Minibinder substitutions against a DJ-1/PfpI domain-containing protein

The target is a DJ-1/PfpI domain-containing protein from unclassified Bacillota, and the sequence used here may be one domain of it. The site is a mostly helical surface that mixes acidic and hydrophobic side chains.

Target sequence: MLNGKKILMIIAPENFRCEELLVPQEIFEWQGAKVIIASKVTGEIKGMYGAVAEADIPLSEVETVDYDAVIFVGGSGAQQYWDDPAIHDLARRFRDEKKVIGAICIAPVILDRAGVLKGCKISIFHSASSEIKTARVTNNSVTVDGNIVTGNGPDAAEEFAGGIVDQLTK

The starting minibinder, 68 residues long: SLPPMSHYEIVVLGKELMKRAENDPELMAKLEAFREKMQKVPKPSADNLAEFQRDVMALEGLVDARNQ

In silico complex, binder last:
Amino acid sequence: MLNGKKILMIIAPENFRCEELLVPQEIFEWQGAKVIIASKVTGEIKGMYGAVAEADIPLSEVETVDYDAVIFVGGSGAQQYWDDPAIHDLARRFRDEKKVIGAICIAPVILDRAGVLKGCKISIFHSASSEIKTARVTNNSVTVDGNIVTGNGPDAAEEFAGGIVDQLTK
Amino acid sequence: SLPPMSHYEIVVLGKELMKRAENDPELMAKLEAFREKMQKVPKPSADNLAEFQRDVMALEGLVDARNQ
Repeated sequence: MLNGKKILMIIAPENFRCEELLVPQEIFEWQGAKVIIASKVTGEIKGMYGAVAEADIPLSEVETVDYDAVIFVGGSGAQQYWDDPAIHDLARRFRDEKKVIGAICIAPVILDRAGVLKGCKISIFHSASSEIKTARVTNNSVTVDGNIVTGNGPDAAEEFAGGIVDQLTK
Repeated sequence: SLPPMSHYEIVVLGKELMKRAENDPELMAKLEAFREKMQKVPKPSADNLAEFQRDVMALEGLVDARNQ
């Protein structure tokens, strides 16, 4: 159970993949965790297929020490974070603090370009596997390597959430 | 036999039942006990999910009966 745990979920300001947010969020909250959704903007954000989510805080207000885990949600909009140096710095701070780090769909490219995944085994959405330079891509829907948990897309969202919960309850 | 529910689907139904039963302390106690049982199994097996599915559907029957 995750009572007392706080999980940051990062979505793009547009075109996030709703299953990769909502499925893990419901599972985390059922386990007793508090989920905070961050994006470049606050308020209502449209996902890829018309679903909506509410971003609670802007990324500029994230204090990494307040969270036990960070999750980078995919969707086509997550590509705008791939080369964002502020997002790379954020990911490195979570790594340096030894937090649980998750990324799903195309979002693992963020972590790879930030230098967080050197030598790690990961899962990633098939169309983005060629973008990975430092990690080893597996054929698994979800891969756990230490405190890094990755999933290969929306159909993996439930298993991905289970991997995160497992790392947070060790 | 019933179609299998995913972990997510069982969670969503459980949350909905708690909202529907929020003013019924006896049903809320049963729903909270069910939630605690699930919380002990963070990565449920297929057998775990089959059991949880039976549990949540029985609870749904109780909640439905109270709303008549």

At the start, the binder's first helix lies against target Val23, Glu26, Ile27, Glu29, Trp30 and Glu158. Its second helix meets the target around Trp30 and Gln31, and the following loop reaches target Gly162, Val165 and Asp166.

Nothing here has been measured, and all structures and effects on binding are a model's predictions. Each design is built on and compared with the reference, meaning the best design so far.

The first design changes binder Val11 to Ala, and the modelled interface deteriorates sharply. Val11, in the first helix, rests against target Glu26 and Trp30, whereas the alanine variant cannot be placed reliably on the target. A lone methyl group is probably too small to fill that space.

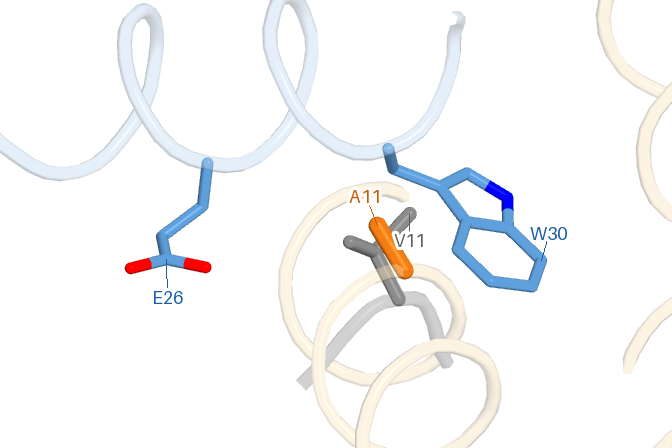
Binder Val11 to Ala beside target Glu26 and Trp30, with the old side chain gray, the new one orange and target residues blue. Only one of the repeated predictions is pictured each time, with dashes for its possible hydrogen bonds; only those that persist from model to model count as bonds in the text.

With binder Tyr8 to Ile, Met18 to Ile and Met38 to Ser together, the modelled interface deteriorates greatly. In the reference, Tyr8 covers target Val23 and Glu26 and its backbone hydrogen-bonds to Glu158, while both methionines touch target Trp30. The variant has no dependable docking. Shorter side chains may leave these surfaces uncovered, but no single substitution can be blamed.

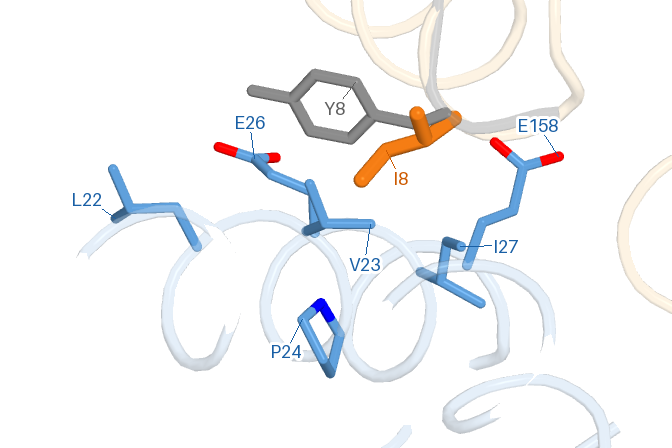
Binder Tyr8 to Ile, laid onto the reference pose, near target Leu22, Val23, Glu26 and Glu158.

Changing binder Gln39 to Lys makes the modelled interface deteriorate severely. Gln39, in the second helix, lies against target Met1 and Gln31 and hydrogen-bonds to the backbone of Trp30. With lysine the binder's position becomes uncertain, which suggests that a neutral amide fits here better than a longer, charged side chain.

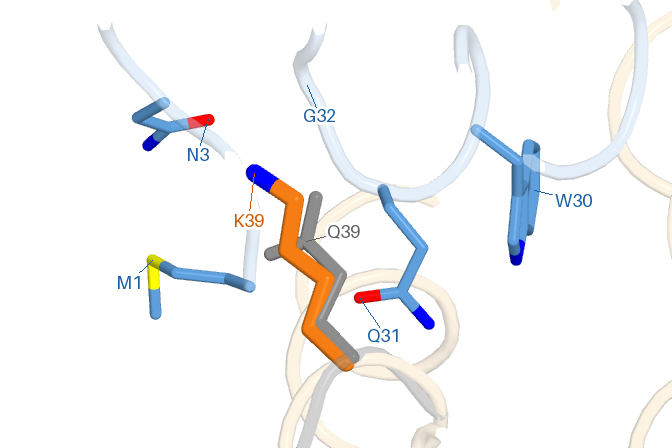
Binder Gln39 to Lys, overlaid on the reference pose, with target Met1, Trp30 and Gln31.

The next design combines binder Ser6 to Thr, Arg35 to Leu and Pro42 to Asp, and the modelled interface deteriorates by a wide margin. Ser6 hydrogen-bonds to target Glu158, Arg35 to the backbone of target Glu29 and Trp30, and Pro42 sits on target Val165. No clear binding mode emerges for the variant. Leucine cannot make arginine's hydrogen bonds, and aspartate brings negative charge toward an acidic surface, so either could contribute.

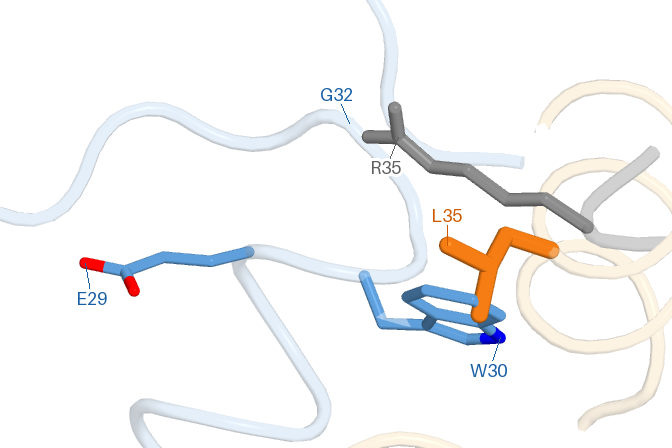
Binder Arg35 to Leu, laid onto the reference pose, with target Glu29, Trp30 and Gly32.

For binder Lys15 to Phe with Lys43 to Ile, the modelled interface deteriorates heavily. Lys15 forms salt bridges with target Glu26 and Glu29 and leans on Trp30, while Lys43 lies against target Gly162 and Asp166. The variant finds no convincing placement, plausibly because hydrophobic groups are poor partners for these carboxylates.

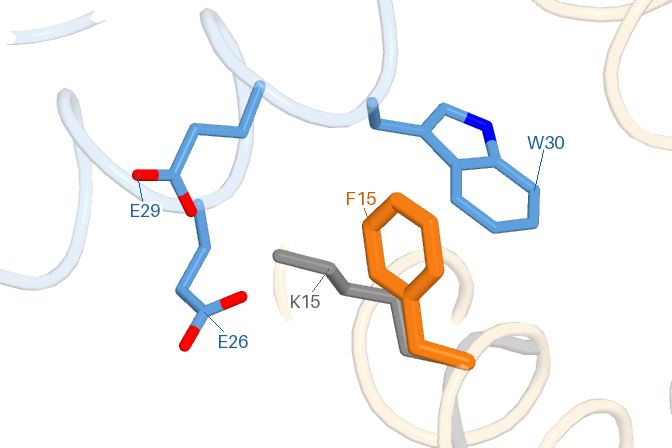
Binder Lys15 to Phe, overlaid on the reference pose, with target Glu26, Glu29 and Trp30.

Binder His7 to Met, Lys15 to Asn and Arg35 to Val come together, and the modelled interface deteriorates sharply. His7 touches target Ile27 and Glu158 in the reference, but the variant's pose is too uncertain to assign contacts. Asparagine cannot keep the salt bridges of Lys15, nor valine the hydrogen bonds of Arg35, though the share of each is unknown.

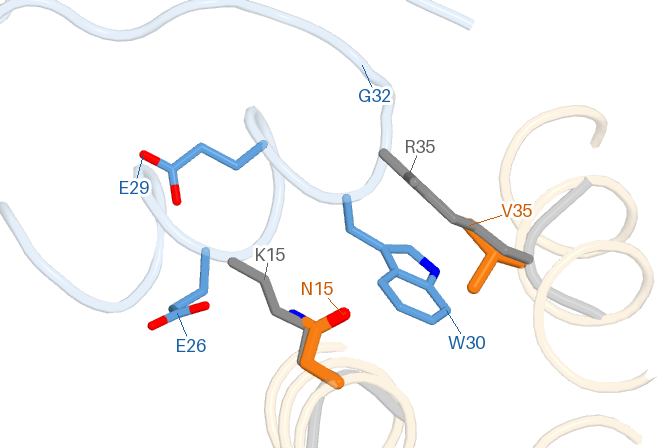
Binder Lys15 to Asn and Arg35 to Val, laid onto the reference pose, with target Glu26, Glu29 and Trp30.

After binder Val41 to Leu alone, the modelled interface deteriorates greatly. This loop valine has no lasting contact with the target, yet the leucine variant cannot be docked with confidence. The contacts do not explain the result, although a change in loop shape is possible.

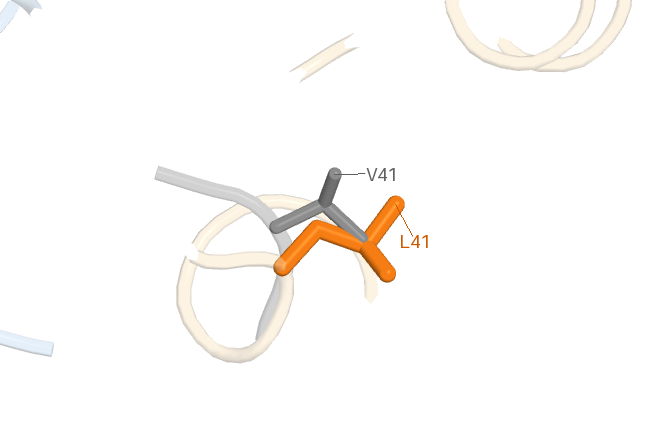
Binder Val41 to Leu, overlaid on the reference pose, with no target residue near enough to draw.

Pairing binder Val11 to Gln with Met38 to Tyr makes the modelled interface deteriorate severely. Both original residues touch target Trp30, from different helices, and the variant has no trustworthy pose. A polar amide at position 11 or a bulky ring at 38 might disturb the hydrophobic fit around the indole.

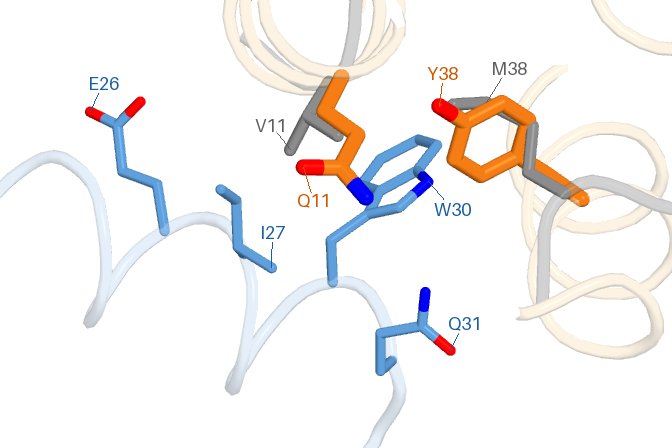
Binder Val11 to Gln and Met38 to Tyr, with target Glu26, Ile27, Trp30 and Gln31.

With binder Tyr8 to Phe and Arg35 to Lys, the modelled interface improves. Phe8 keeps the contacts with target Val23 and Glu26 and the backbone hydrogen bond to Glu158, and it also reaches Leu22. Lys35 still lies along target Trp30 but lacks arginine's hydrogen bonds to the target backbone, so those appear dispensable here. A ring without a hydroxyl may suit the leucine and valine patch, though neither substitution is tested alone. Both enter the new reference.

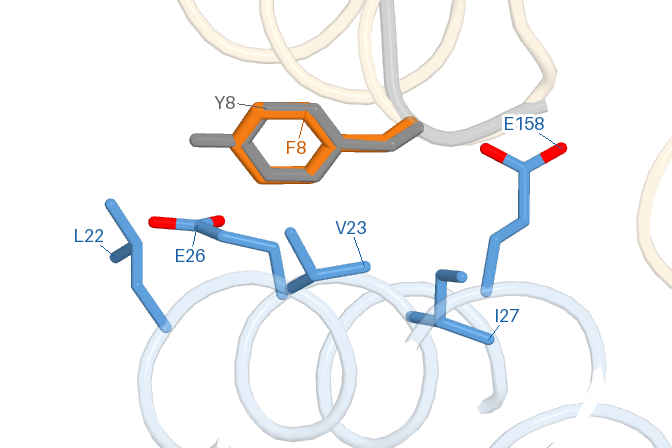
Binder Tyr8 to Phe, with target Leu22, Val23, Glu26, Ile27 and Glu158.

Binder His7 to Gln and Val11 to Ile follow, and the modelled interface improves. Gln7 preserves histidine's contacts with target Ile27 and Glu158, including the backbone hydrogen bond. Ile11 stays on target Trp30 and trades Glu26 for Ile27, a more hydrophobic neighbour, which may account for part of the gain. Binder Ser6 loses its hydrogen bond to target Glu158, and binder Met18 leaves Trp30. This design becomes the reference.

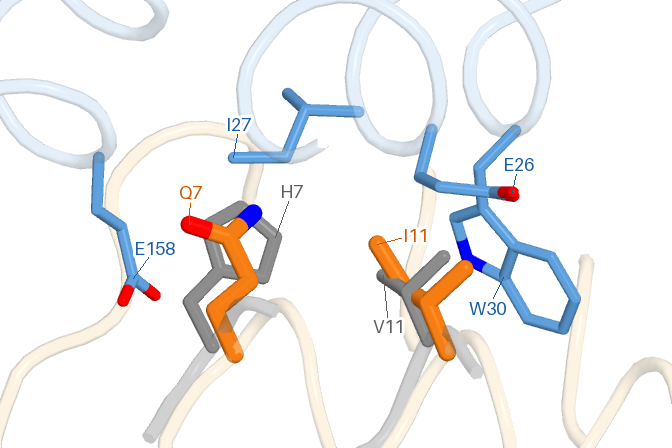
Binder His7 to Gln and Val11 to Ile, with target Glu26, Ile27, Trp30 and Glu158.

On changing binder Met38 to Phe, the modelled interface deteriorates greatly. Both side chains touch target Trp30, so the contacts alone give no reason. Flexible methionine may conform to the indole better than a rigid ring, which would also fit the earlier design carrying tyrosine here.

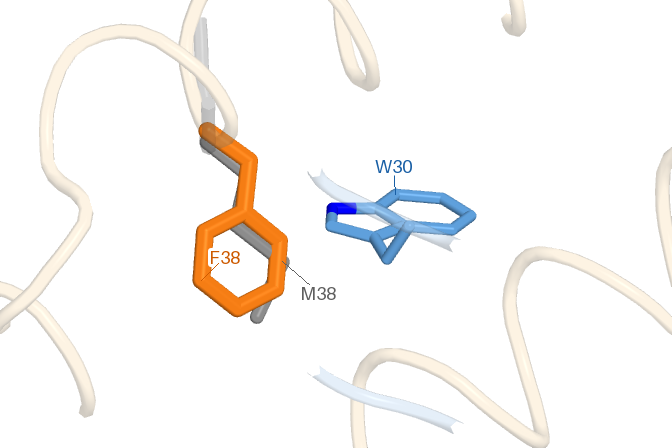
Binder Met38 to Phe beside target Trp30.

Binder Phe34 to Ile makes the modelled interface deteriorate sharply. Phe34 reaches target Trp30 from the second helix, while isoleucine makes no consistent target contact. The hydrogen bond from binder Ser6 to target Glu158 returns but does not compensate. The lost contact need not be the cause, since the ring may also support the binder's own helix packing.

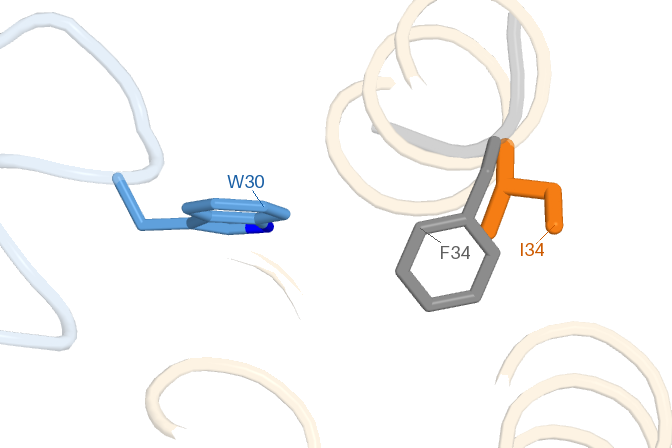
Binder Phe34 to Ile beside target Trp30.

With binder Lys43 to Asn, the modelled interface improves. In the reference this loop lysine touches target Gly162 and forms a salt bridge with Asp166. Asparagine stays against both, replacing the salt bridge with hydrogen bonds to Asp166 and the backbone of Gly162, and binder Met18 returns to target Trp30. The short amide probably fixes the loop more precisely than a mobile lysine. Asn43 is carried forward.

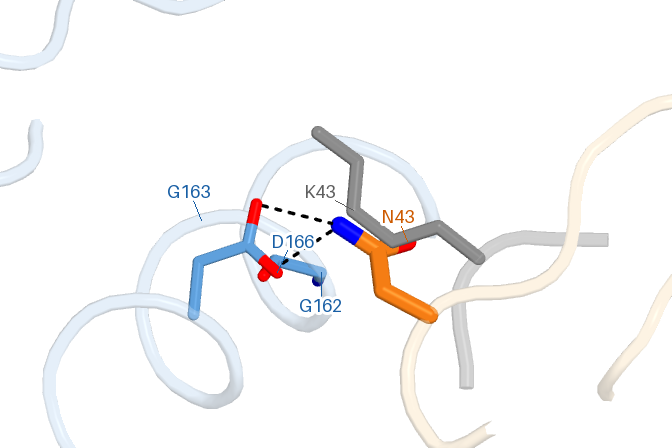
Binder Lys43 to Asn, with target Gly162, Gly163 and Asp166.

The next design changes binder Val12 to Met, Gly14 to Ala and Asn67 to Val, and the modelled interface improves. Met12 reaches target Glu26, where valine had no regular partner. Ala14 sets a methyl group against target Trp30, which glycine only grazed, and may also steady the first helix. Position 67 makes no persistent target contact before or after. Binder Phe8 regains a contact with target Leu22 that had lapsed, while binder Phe34 loses Trp30. The credit cannot be divided, and all three substitutions join the reference.

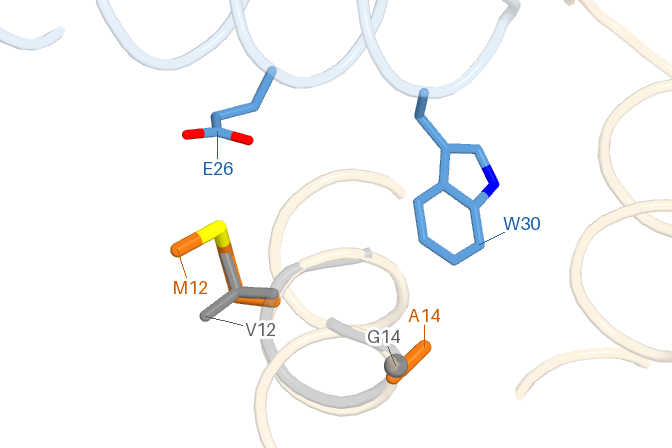
Binder Gly14 to Ala and Val12 to Met, with target Glu26 and Trp30.

When binder Ala14 to Val is paired with Lys35 to Phe, the modelled interface deteriorates heavily. Both positions still touch target Trp30, but binder Lys15 no longer does. The larger side chains may crowd the space around the indole, though either could be responsible.

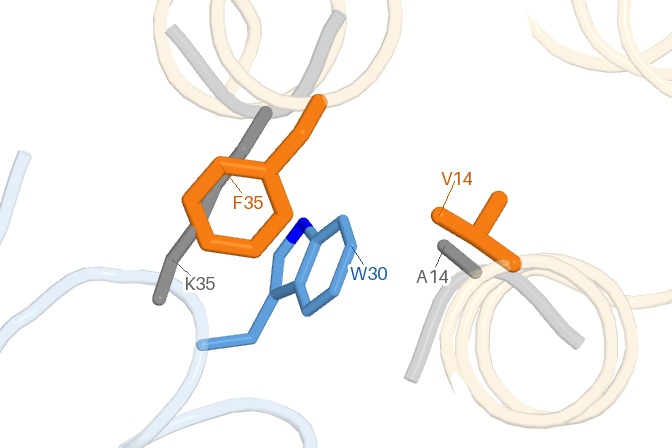
Binder Lys35 to Phe and Ala14 to Val around target Trp30.

For binder Ile11 to Met with Leu49 to Lys, the modelled interface deteriorates severely. Met11 keeps target Ile27 and Trp30 and adds Glu26. Lys49, in the third helix, forms a salt bridge with target Glu158, which leucine hardly reached. Binder Lys15 gains packing against Glu26, while binder Phe8 loses target Leu22. These mostly added contacts do not readily explain the outcome, but the branched shape of isoleucine or the structural role of Leu49 may matter.

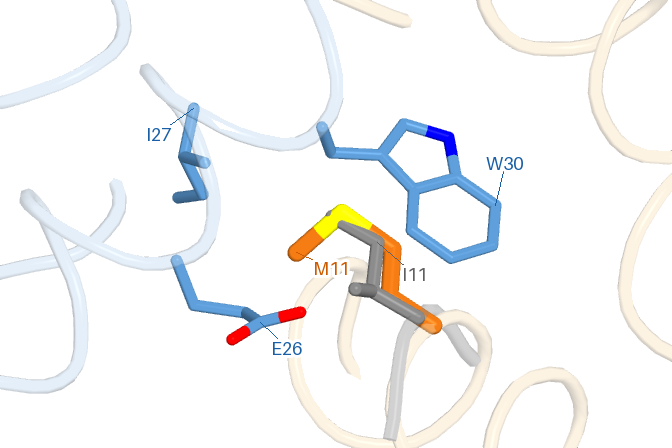
Binder Ile11 to Met, with target Glu26, Ile27 and Trp30.

Binder Gln7 to Val with Lys15 to Phe makes the modelled interface deteriorate greatly. Gln7 lies against target Ile27 and Glu158, and Lys15 pairs with target Glu26 while resting on Trp30. The variant cannot be positioned reliably. Every design that replaces Lys15 fares badly, which points to its salt bridge, although each also carries other substitutions.

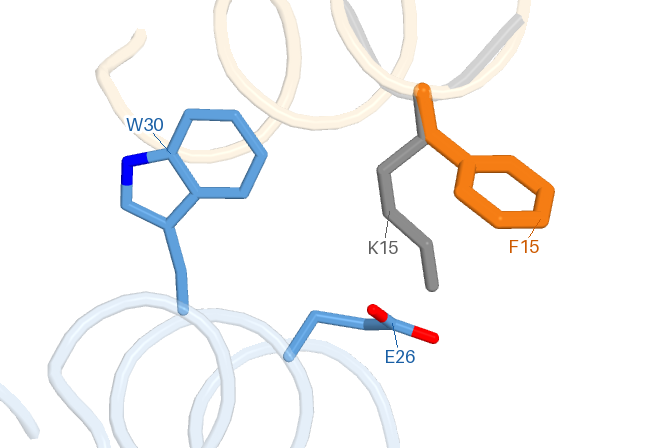
Binder Lys15 to Phe, laid onto the reference pose, with target Glu26 and Trp30.

The best design overall carries Tyr8 to Phe, Arg35 to Lys, His7 to Gln, Val11 to Ile, Lys43 to Asn, Val12 to Met, Gly14 to Ala and Asn67 to Val. Its modelled interface improves greatly on the starting one and is predicted with confidence.

Final sequence: SLPPMSQFEIIMLAKELMKRAENDPELMAKLEAFKEKMQKVPNPSADNLAEFQRDVMALEGLVDARVQ

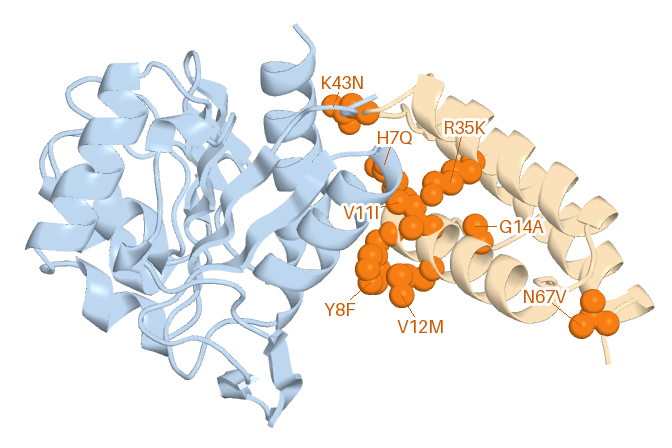
The whole final complex, with the target pale blue, the binder pale orange and side chains that differ from the start as orange spheres.

The predictions favor a binder that surrounds target Trp30 with closely fitted, non-aromatic side chains: isoleucine at 11, alanine at 14, methionine at 38 and the aliphatic stems of lysines at 15 and 35, with Lys15 also pairing with target Glu26. Along the first helix, they favor glutamine at 7 and phenylalanine at 8, whose backbones hydrogen-bond to target Glu158 while the ring covers Leu22 and Val23, and methionine at 12 against target Glu26. Several of these preferences rest on combined substitutions. Single substitutions support neutral amides at binder positions 39 and 43, both hydrogen-bonded to the target backbone, and the retention of binder Phe34, Met38 and Val41. The predictions argue against shrinking position 11, placing a ring at 38 or putting lysine at 39 and, less directly, against removing the charge at 15 or adding bulk at 14 and 35 together.